Target, the Fe2OG dioxygenase domain of the PKHD-type hydroxylase Pro_1271 from Prochlorococcus marinus: KVHGVMFSKSSKGNSYGMHLDNAYMSTGRSDLSFTLFLSDPGEYEGGELAIETIQETRKIKLPQGHIIIYPSTTLHSVEEVTSGTRIVCVGWIQS

Starting design, an 80-residue minibinder: QKTPIEYARELQRIILEQEGEGKYSDEELLNTFREFLRALERELEERGLVKELNRLMRKRDDFVIIEDERGVGIEVLVEN

Predicted complex (target, then binder):
Amino acid sequence: KVHGVMFSKSSKGNSYGMHLDNAYMSTGRSDLSFTLFLSDPGEYEGGELAIETIQETRKIKLPQGHIIIYPSTTLHSVEEVTSGTRIVCVGWIQS
Amino acid sequence: QKTPIEYARELQRIILEQEGEGKYSDEELLNTFREFLRALERELEERGLVKELNRLMRKRDDFVIIEDERGVGIEVLVEN
């Protein structure tokens, strides 16, 4: 179940986010996070989602409409967008 | 009815068509996102993947990528 979401628009030198409360109400804890890609990889440069796993850092840039789901406790970062526009939706899932 | 990728494109359109800082329709984004989730669930059911996705999320194993002909998918990153 999705617990809450944020839509984020990033470009060179500019970043803009909007939080939406109650995108889907759930009880209990949020164990998982997700990123839904709303821009195709060719629409921007940089902006990889870097996810730290136990053994490696994965750099993720998925096609529009793809969702990656990862544990909420996972260390992650988004690299700087150097060209174009990266649009994503980030939220939380109760497992 | 629209497919998950069609809703994802609509979400992108709404965000890109925003005029000025802070001006957008929260209701339109939320409603469209909810429709995206419903369409995604329908596609997963049509592919017979709902039980498999729930199993993988419960076990927290490996990645899961679910794609249609246009590359719409889900990837689950869990501990090994």

Every structure and binding outcome described here is a computed prediction, and none has been measured in an experiment.

The first variant, Leu37Phe, ranks about level with the starting design, which remains the baseline. In the binder's second helix, Leu37 rests against target Val2. The larger ring also reaches target Phe34 and Ile67, while binder Glu67 loses touch with target His66. The added hydrophobic contact brings no net benefit.

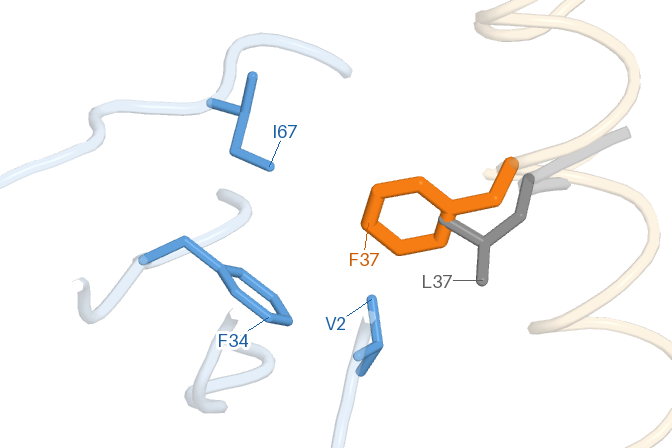
Leu37Phe beside target Val2, Phe34 and Ile67, with the old side chain gray, the new one orange and target residues blue. In every panel, a dashed line is a polar contact in that particular model; the text follows the consensus of the predictions, so the two can differ.

With Gln18Arg + Val78Glu, predicted affinity rises, and both edits enter the baseline. Binder position 18 lies in a loop and position 78 in the third strand, and neither holds a steady contact with the target before or after. Binder Glu67 again slips off target His66. The contacts do not explain the gain, and neither edit can be credited alone.

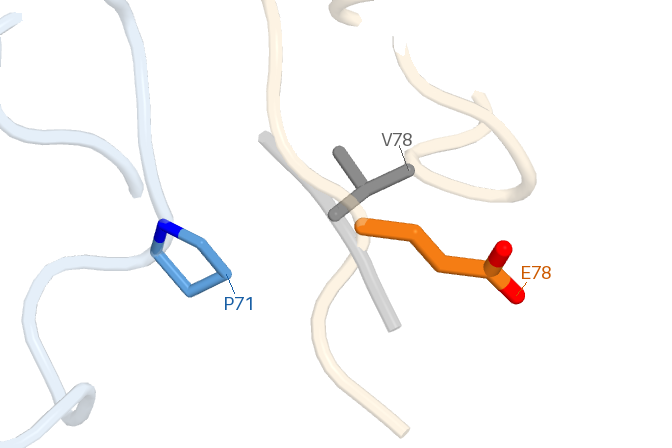
Val78Glu, shown with target Pro71.

Glu19Arg + Phe63Leu is far less likely to bind, by the model, and is dropped. In the baseline, the binder's loop residue Glu19 forms a salt bridge with target Lys9, while Phe63, in its second strand, has no lasting contact. The variant cannot be placed reliably on the target. Putting a positive charge beside the lysine is a plausible cause, though the edits are not separated.

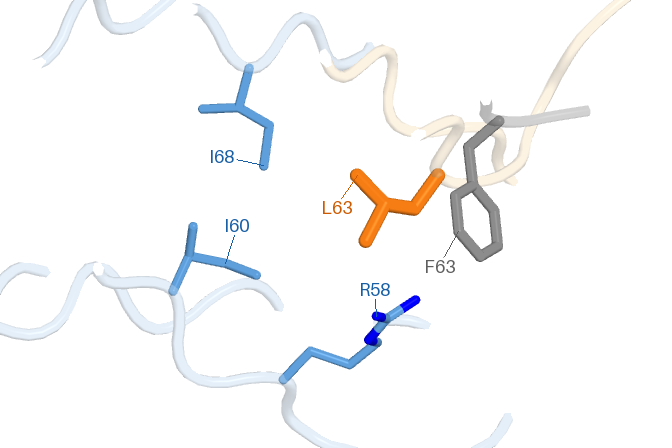
Phe63Leu, shown with target Arg58, Ile60 and Ile68.

Ile15Tyr ranks far below the baseline. From the binder's first helix, Ile15 nestles against target Phe7 and Ile87. Tyrosine keeps these partners and adds target Lys9 and Met18, but binder Glu19 loses its salt bridge to that lysine, and binder Ile5 leaves target Gln64. A rigid ring may fit here only at the expense of other interactions.

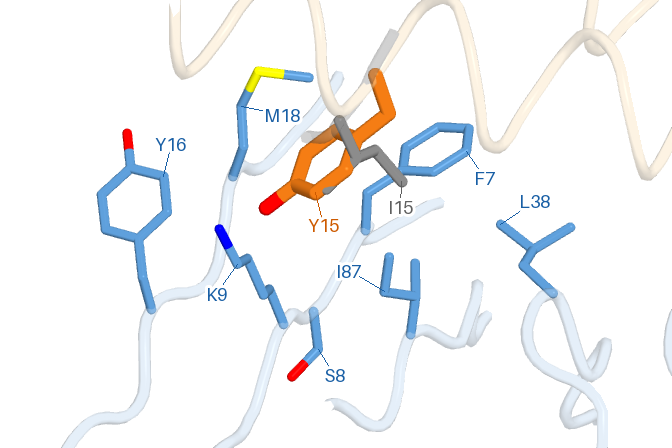
Ile15Tyr among target Phe7, Lys9, Met18 and Ile87.

Predicted affinity falls sharply with Glu19Asp, so the baseline keeps its glutamate. The shorter acid still lies against target Lys9 and pairs with its charge. Elsewhere, binder Phe36 loses target Ile67, while binder Asp62, Phe63 and Ile65 pick up target Pro71, Leu32 and Ile67, respectively. These changes do not readily account for so large a loss, but preserving the salt bridge is evidently not enough.

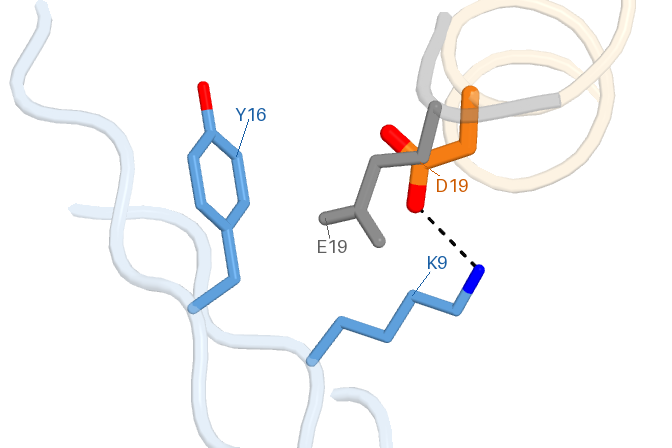
Glu19Asp near target Lys9 and Tyr16.

Ile15Phe is expected to reduce affinity greatly and is set aside. The isoleucine's fit against target Phe7 and Ile87 gives way to a complex too uncertain to read contacts from. Since tyrosine also fares badly, the likely difficulty is the aromatic ring they share, rather than the tyrosine's hydroxyl.

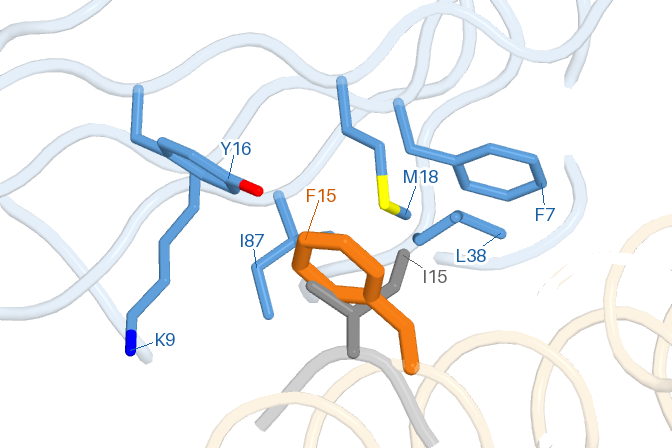
Ile15Phe with target Phe7, Lys9, Leu38 and Ile87.

The modelled interface deteriorates severely with Ala8Gly + Phe36Asp, and neither edit is kept. Ala8, in the binder's first helix, only grazes target Leu38, Gln64 and Gly65, whereas Phe36, in the second, covers target Leu36 and Ile67. No dependable pose emerges for the variant. An acid against those nonpolar side chains is probably costly, and glycine may also loosen the helix, but their shares are unknown.

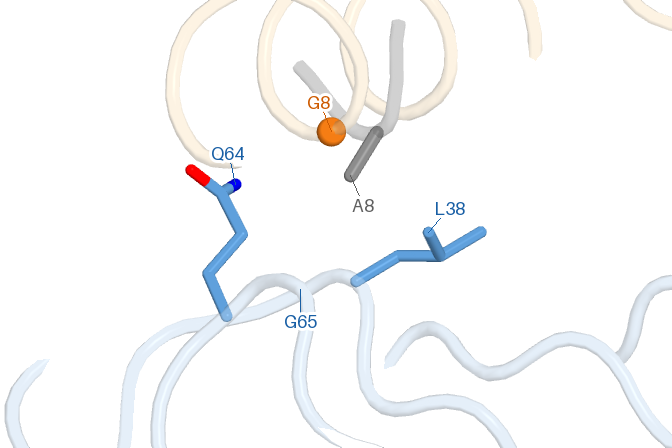
Ala8Gly beside target Leu38, Gln64 and Gly65.

Ile74Arg ranks lower than the baseline. In the binder's third strand, Ile74 leans on target Ile69, while arginine finds no steady partner. The binder shifts, with its Leu77 leaving target Ile68 and its Met57 reaching target Ser95. A long, charged side chain seems a poor substitute on this hydrophobic stretch.

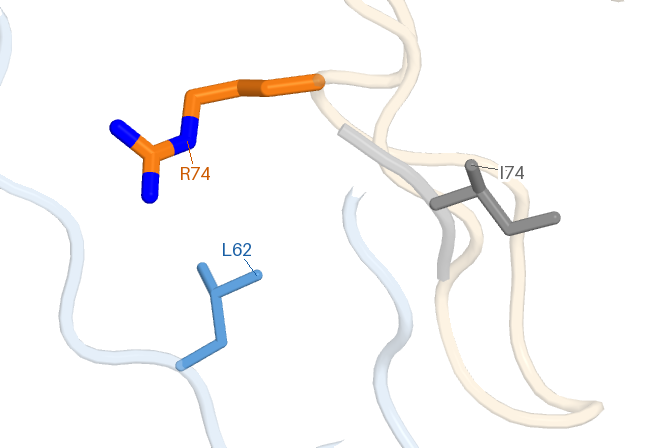
Ile74Arg near target Leu62, with the old binder laid onto the new pose.

Glu75Tyr leaves predicted affinity about where it is, and the baseline stands. Either residue, in the binder's third strand, makes backbone hydrogen bonds with target Ile67 and Ile69 and touches target Ile68. The ring adds target Leu62 and His66, and binder Leu77 moves from target Ile68 to Arg58. The backbone pairing may matter more here than the side chain.

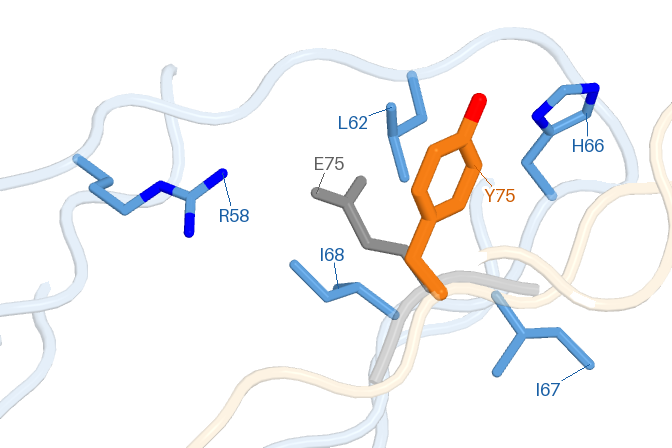
Glu75Tyr with target Arg58, Leu62, His66, Ile67 and Ile68.

Glu67Val is far more likely to bind, by the model, and becomes the baseline. The glutamate, in the binder's second strand, only brushes target His66. Valine sits against target Gly65 and makes a backbone hydrogen bond to His66, while nearby binder Ile65 gains target Ile67. Valine's branched side chain favors an extended backbone, so it may help this strand settle along the target's, with no charge to bury.

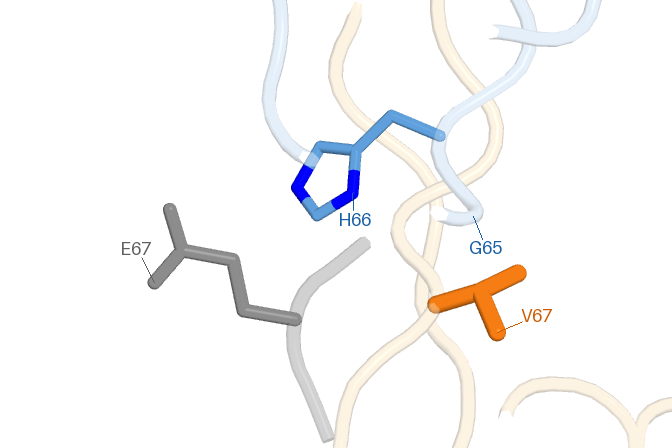
Glu67Val beside target Gly65 and His66, with the old binder superimposed on the new pose.

Asp62Ile improves the modelled interface and is carried forward. In the same binder strand, the aspartate forms a salt bridge with target Arg58. Isoleucine gives that up to lie against target Ile68, Tyr70 and Pro71, and binder Glu78 now meets target Thr53 and hydrogen-bonds to the backbone of target Ile54. Covering this nonpolar patch appears to be worth more than the charge pair.

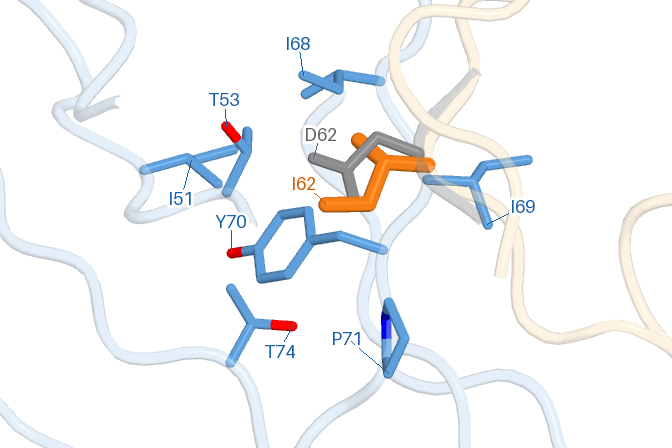
Asp62Ile among target Thr53, Ile68, Tyr70 and Pro71.

The ranking hardly moves with Lys23Gln, which is not adopted. In the binder's first strand, Lys23 lies along target Met6. Glutamine does likewise and also touches target Ser8, while binder Phe33 and Leu37 lose target Val2. The positive charge seems dispensable, perhaps because either side chain offers the methionine a short hydrocarbon stretch.

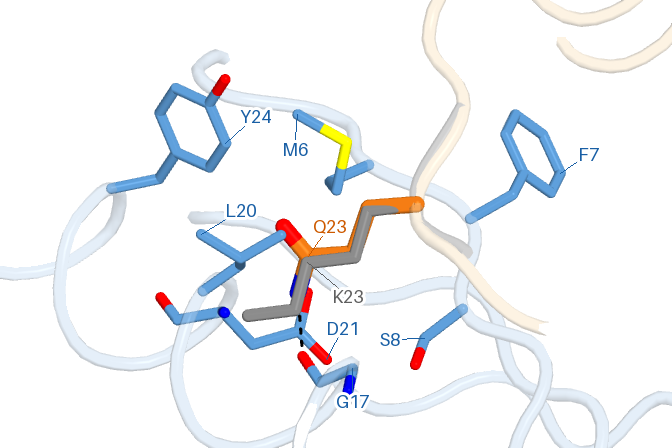
Lys23Gln beside target Met6, Phe7 and Ser8.

Val64Ile is about as likely to bind as the baseline, by the model, so valine stays. Both side chains extend from the binder's second strand to target Leu62, His66 and Ile68. The only new contact is elsewhere, between binder Leu30 and target Leu20. The site apparently has room for an extra carbon without rewarding it.

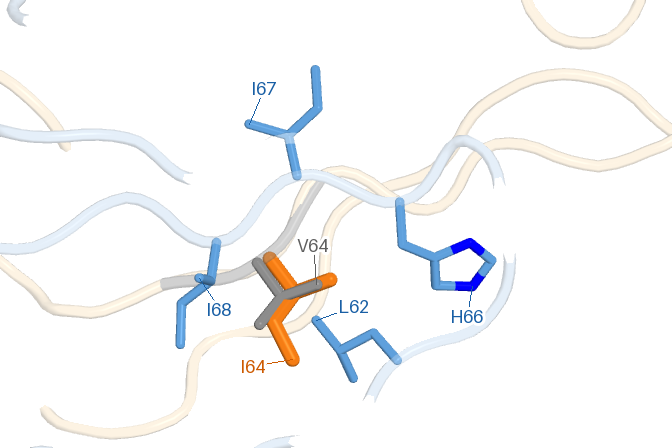
Val64Ile against target Leu62, His66 and Ile68.

Gly20Tyr is expected to have little effect on affinity, and the baseline is unchanged. The glycine, in the loop after the binder's first helix, makes a backbone hydrogen bond to target Lys9. Tyrosine holds no stable contact, and binder Leu30 again picks up target Leu20. That hydrogen bond seems either minor or easily compensated.

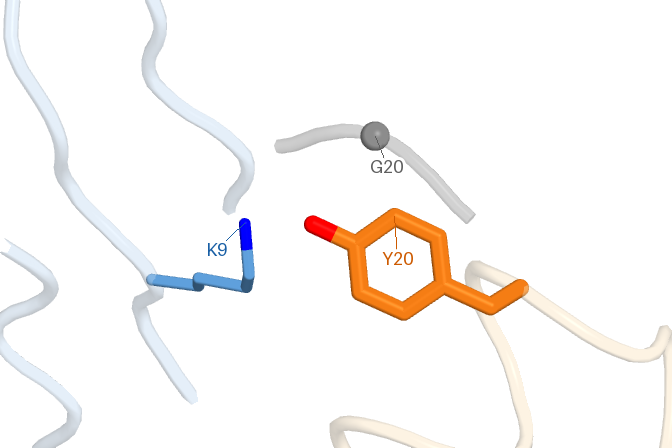
Gly20Tyr near target Lys9, with the old binder overlaid on the new pose.

Arg9Met + Ile15Arg ranks alongside the baseline and is not carried forward. In the binder's first helix, position 9 skims target Gln64 with either residue. Arg15 retains the isoleucine's contacts with target Phe7, Lys9 and Ile87, adds Met18, and hydrogen-bonds to the backbones of target Phe7 and Tyr16. Binder Leu16 and Tyr24 gain contacts too.

However, the arginine brings its charge close to target Lys9, binder Phe33 loses target Phe34 and Leu36, and binder Leu37 loses target Val2. Gains and costs may cancel. The result suggests that position 15 can take a large side chain if it is flexible, although the aromatic edits belong to an earlier baseline.

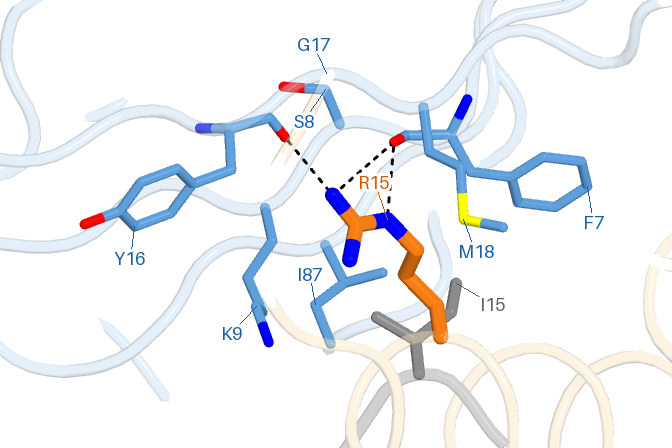
Ile15Arg among target Phe7, Lys9, Tyr16, Met18 and Ile87.

With Ala8Gly + Phe33Tyr, predicted affinity falls steeply, and the pair is discarded. Phe33, in the binder's second helix, fills a hydrophobic cluster of target Val2, Val5, Phe7, Phe34, Leu36 and Cys89. Tyrosine keeps only Val2 and Phe34, and binder position 8 trades its faint contacts for a glancing one with target Leu36. The binder moves, and its Ile5, Leu11 and Gln12 lose their respective contacts with target Gln64, Leu38 and Glu43.

A hydroxyl is probably unwelcome in so oily a pocket. Yet Ala8Gly also appears in the earlier poor variant with Phe36Asp, so a destabilized first helix could contribute to both losses.

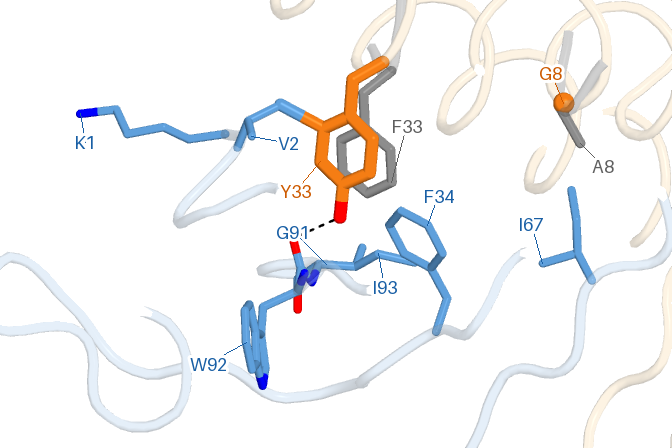
Phe33Tyr + Ala8Gly with target Val2, Phe34, Ile67 and Ile93, the old binder laid onto the new pose.

Phe63Arg is expected to reduce affinity, and phenylalanine is retained. In the current baseline, this residue of the binder's second strand pairs its backbone with target Ile69 and also packs against it. Arginine preserves both interactions, though binder Glu78 loses its hydrogen bond to target Ile54. The contacts offer only a partial explanation, and a charge beside the target's isoleucine may add to the cost.

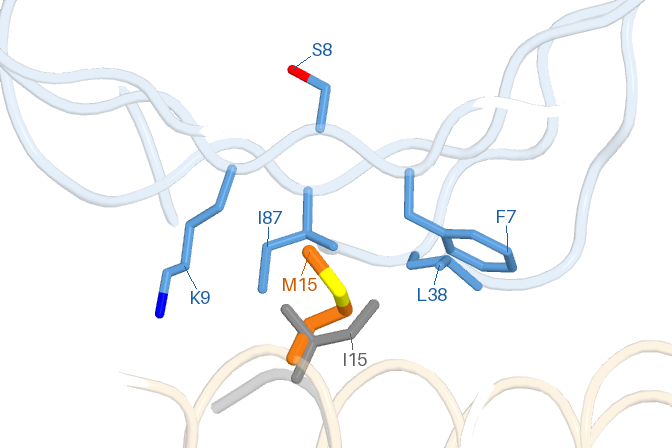
Phe63Arg beside target Leu32 and Ile69.

Ile15Met leaves the modelled interface neither better nor worse, so isoleucine remains. Methionine keeps target Phe7 and Ile87, adds Ser8, and replaces packing against target Lys9 with a backbone hydrogen bond. Binder Leu37 loses target Val2. This fits the idea that flexible chains can adapt to a site where rings struggle.

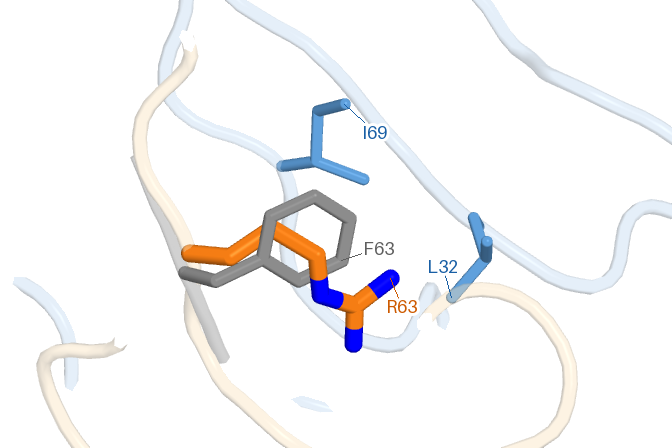
Ile15Met among target Phe7, Ser8, Lys9 and Ile87.

Predicted affinity holds steady with Arg9Lys, and the baseline stands. Both side chains, on the binder's first helix, make only marginal contact with target Gln64. As methionine does the same, this position probably contributes little to the interface.

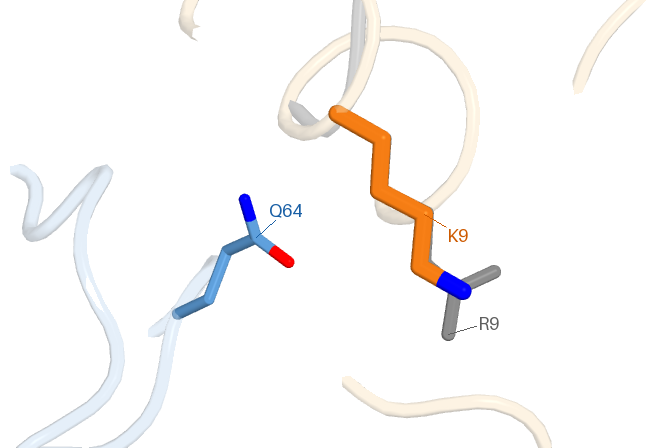
Arg9Lys near target Gln64.

The best design overall carries Gln18Arg + Asp62Ile + Glu67Val + Val78Glu. It ranks far above the start, and its interface is predicted with confidence.

Final sequence: QKTPIEYARELQRIILEREGEGKYSDEELLNTFREFLRALERELEERGLVKELNRLMRKRDIFVIIVDERGVGIEVLEEN

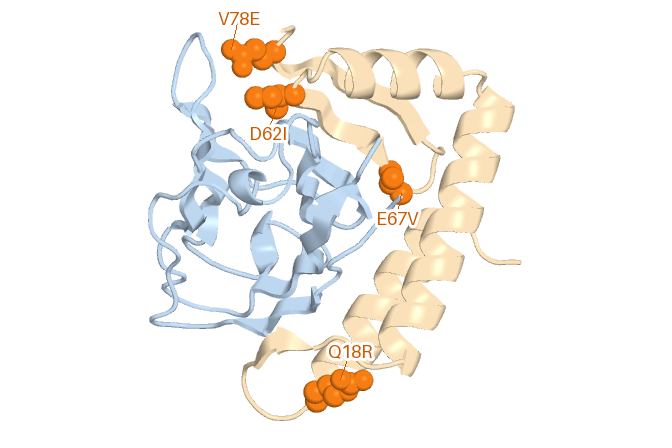
The whole final complex, with the target pale blue, the binder pale orange and the side chains that differ from the start as orange spheres.

The predictions favor a binder that lays a hydrophobic strand along target Gly65 to Pro71. Binder Phe63, Ile65 and Val67 supply backbone hydrogen bonds there, and the clearest gains come from replacing acids with branched nonpolar residues, valine at 67 and isoleucine at 62. Position 64 takes valine or isoleucine, and position 63 prefers phenylalanine to arginine. At another target strand, binder Gly22 and Tyr24 pair their backbones with target Lys9 and Phe7.

From the binder's helices, the favored design sets Phe33 and Phe36 against the nonpolar surface around target Leu36, with alanine kept at 8, though none of these is tested alone. Binder Gln12, never edited, adds hydrogen bonds to target Glu43 and Gln64. Position 15 suits isoleucine or a flexible chain such as methionine against target Phe7 and Ile87, and position 19 does best as glutamate.

The predictions argue against aromatic rings at binder position 15, arginine at 63 or 74, shortening Glu19, and combining glycine at 8 with a more polar residue at 33 or 36. Extra bulk at 37, 64 or 75 earns nothing, so this target appears to reward a well-seated nonpolar strand more than larger side chains.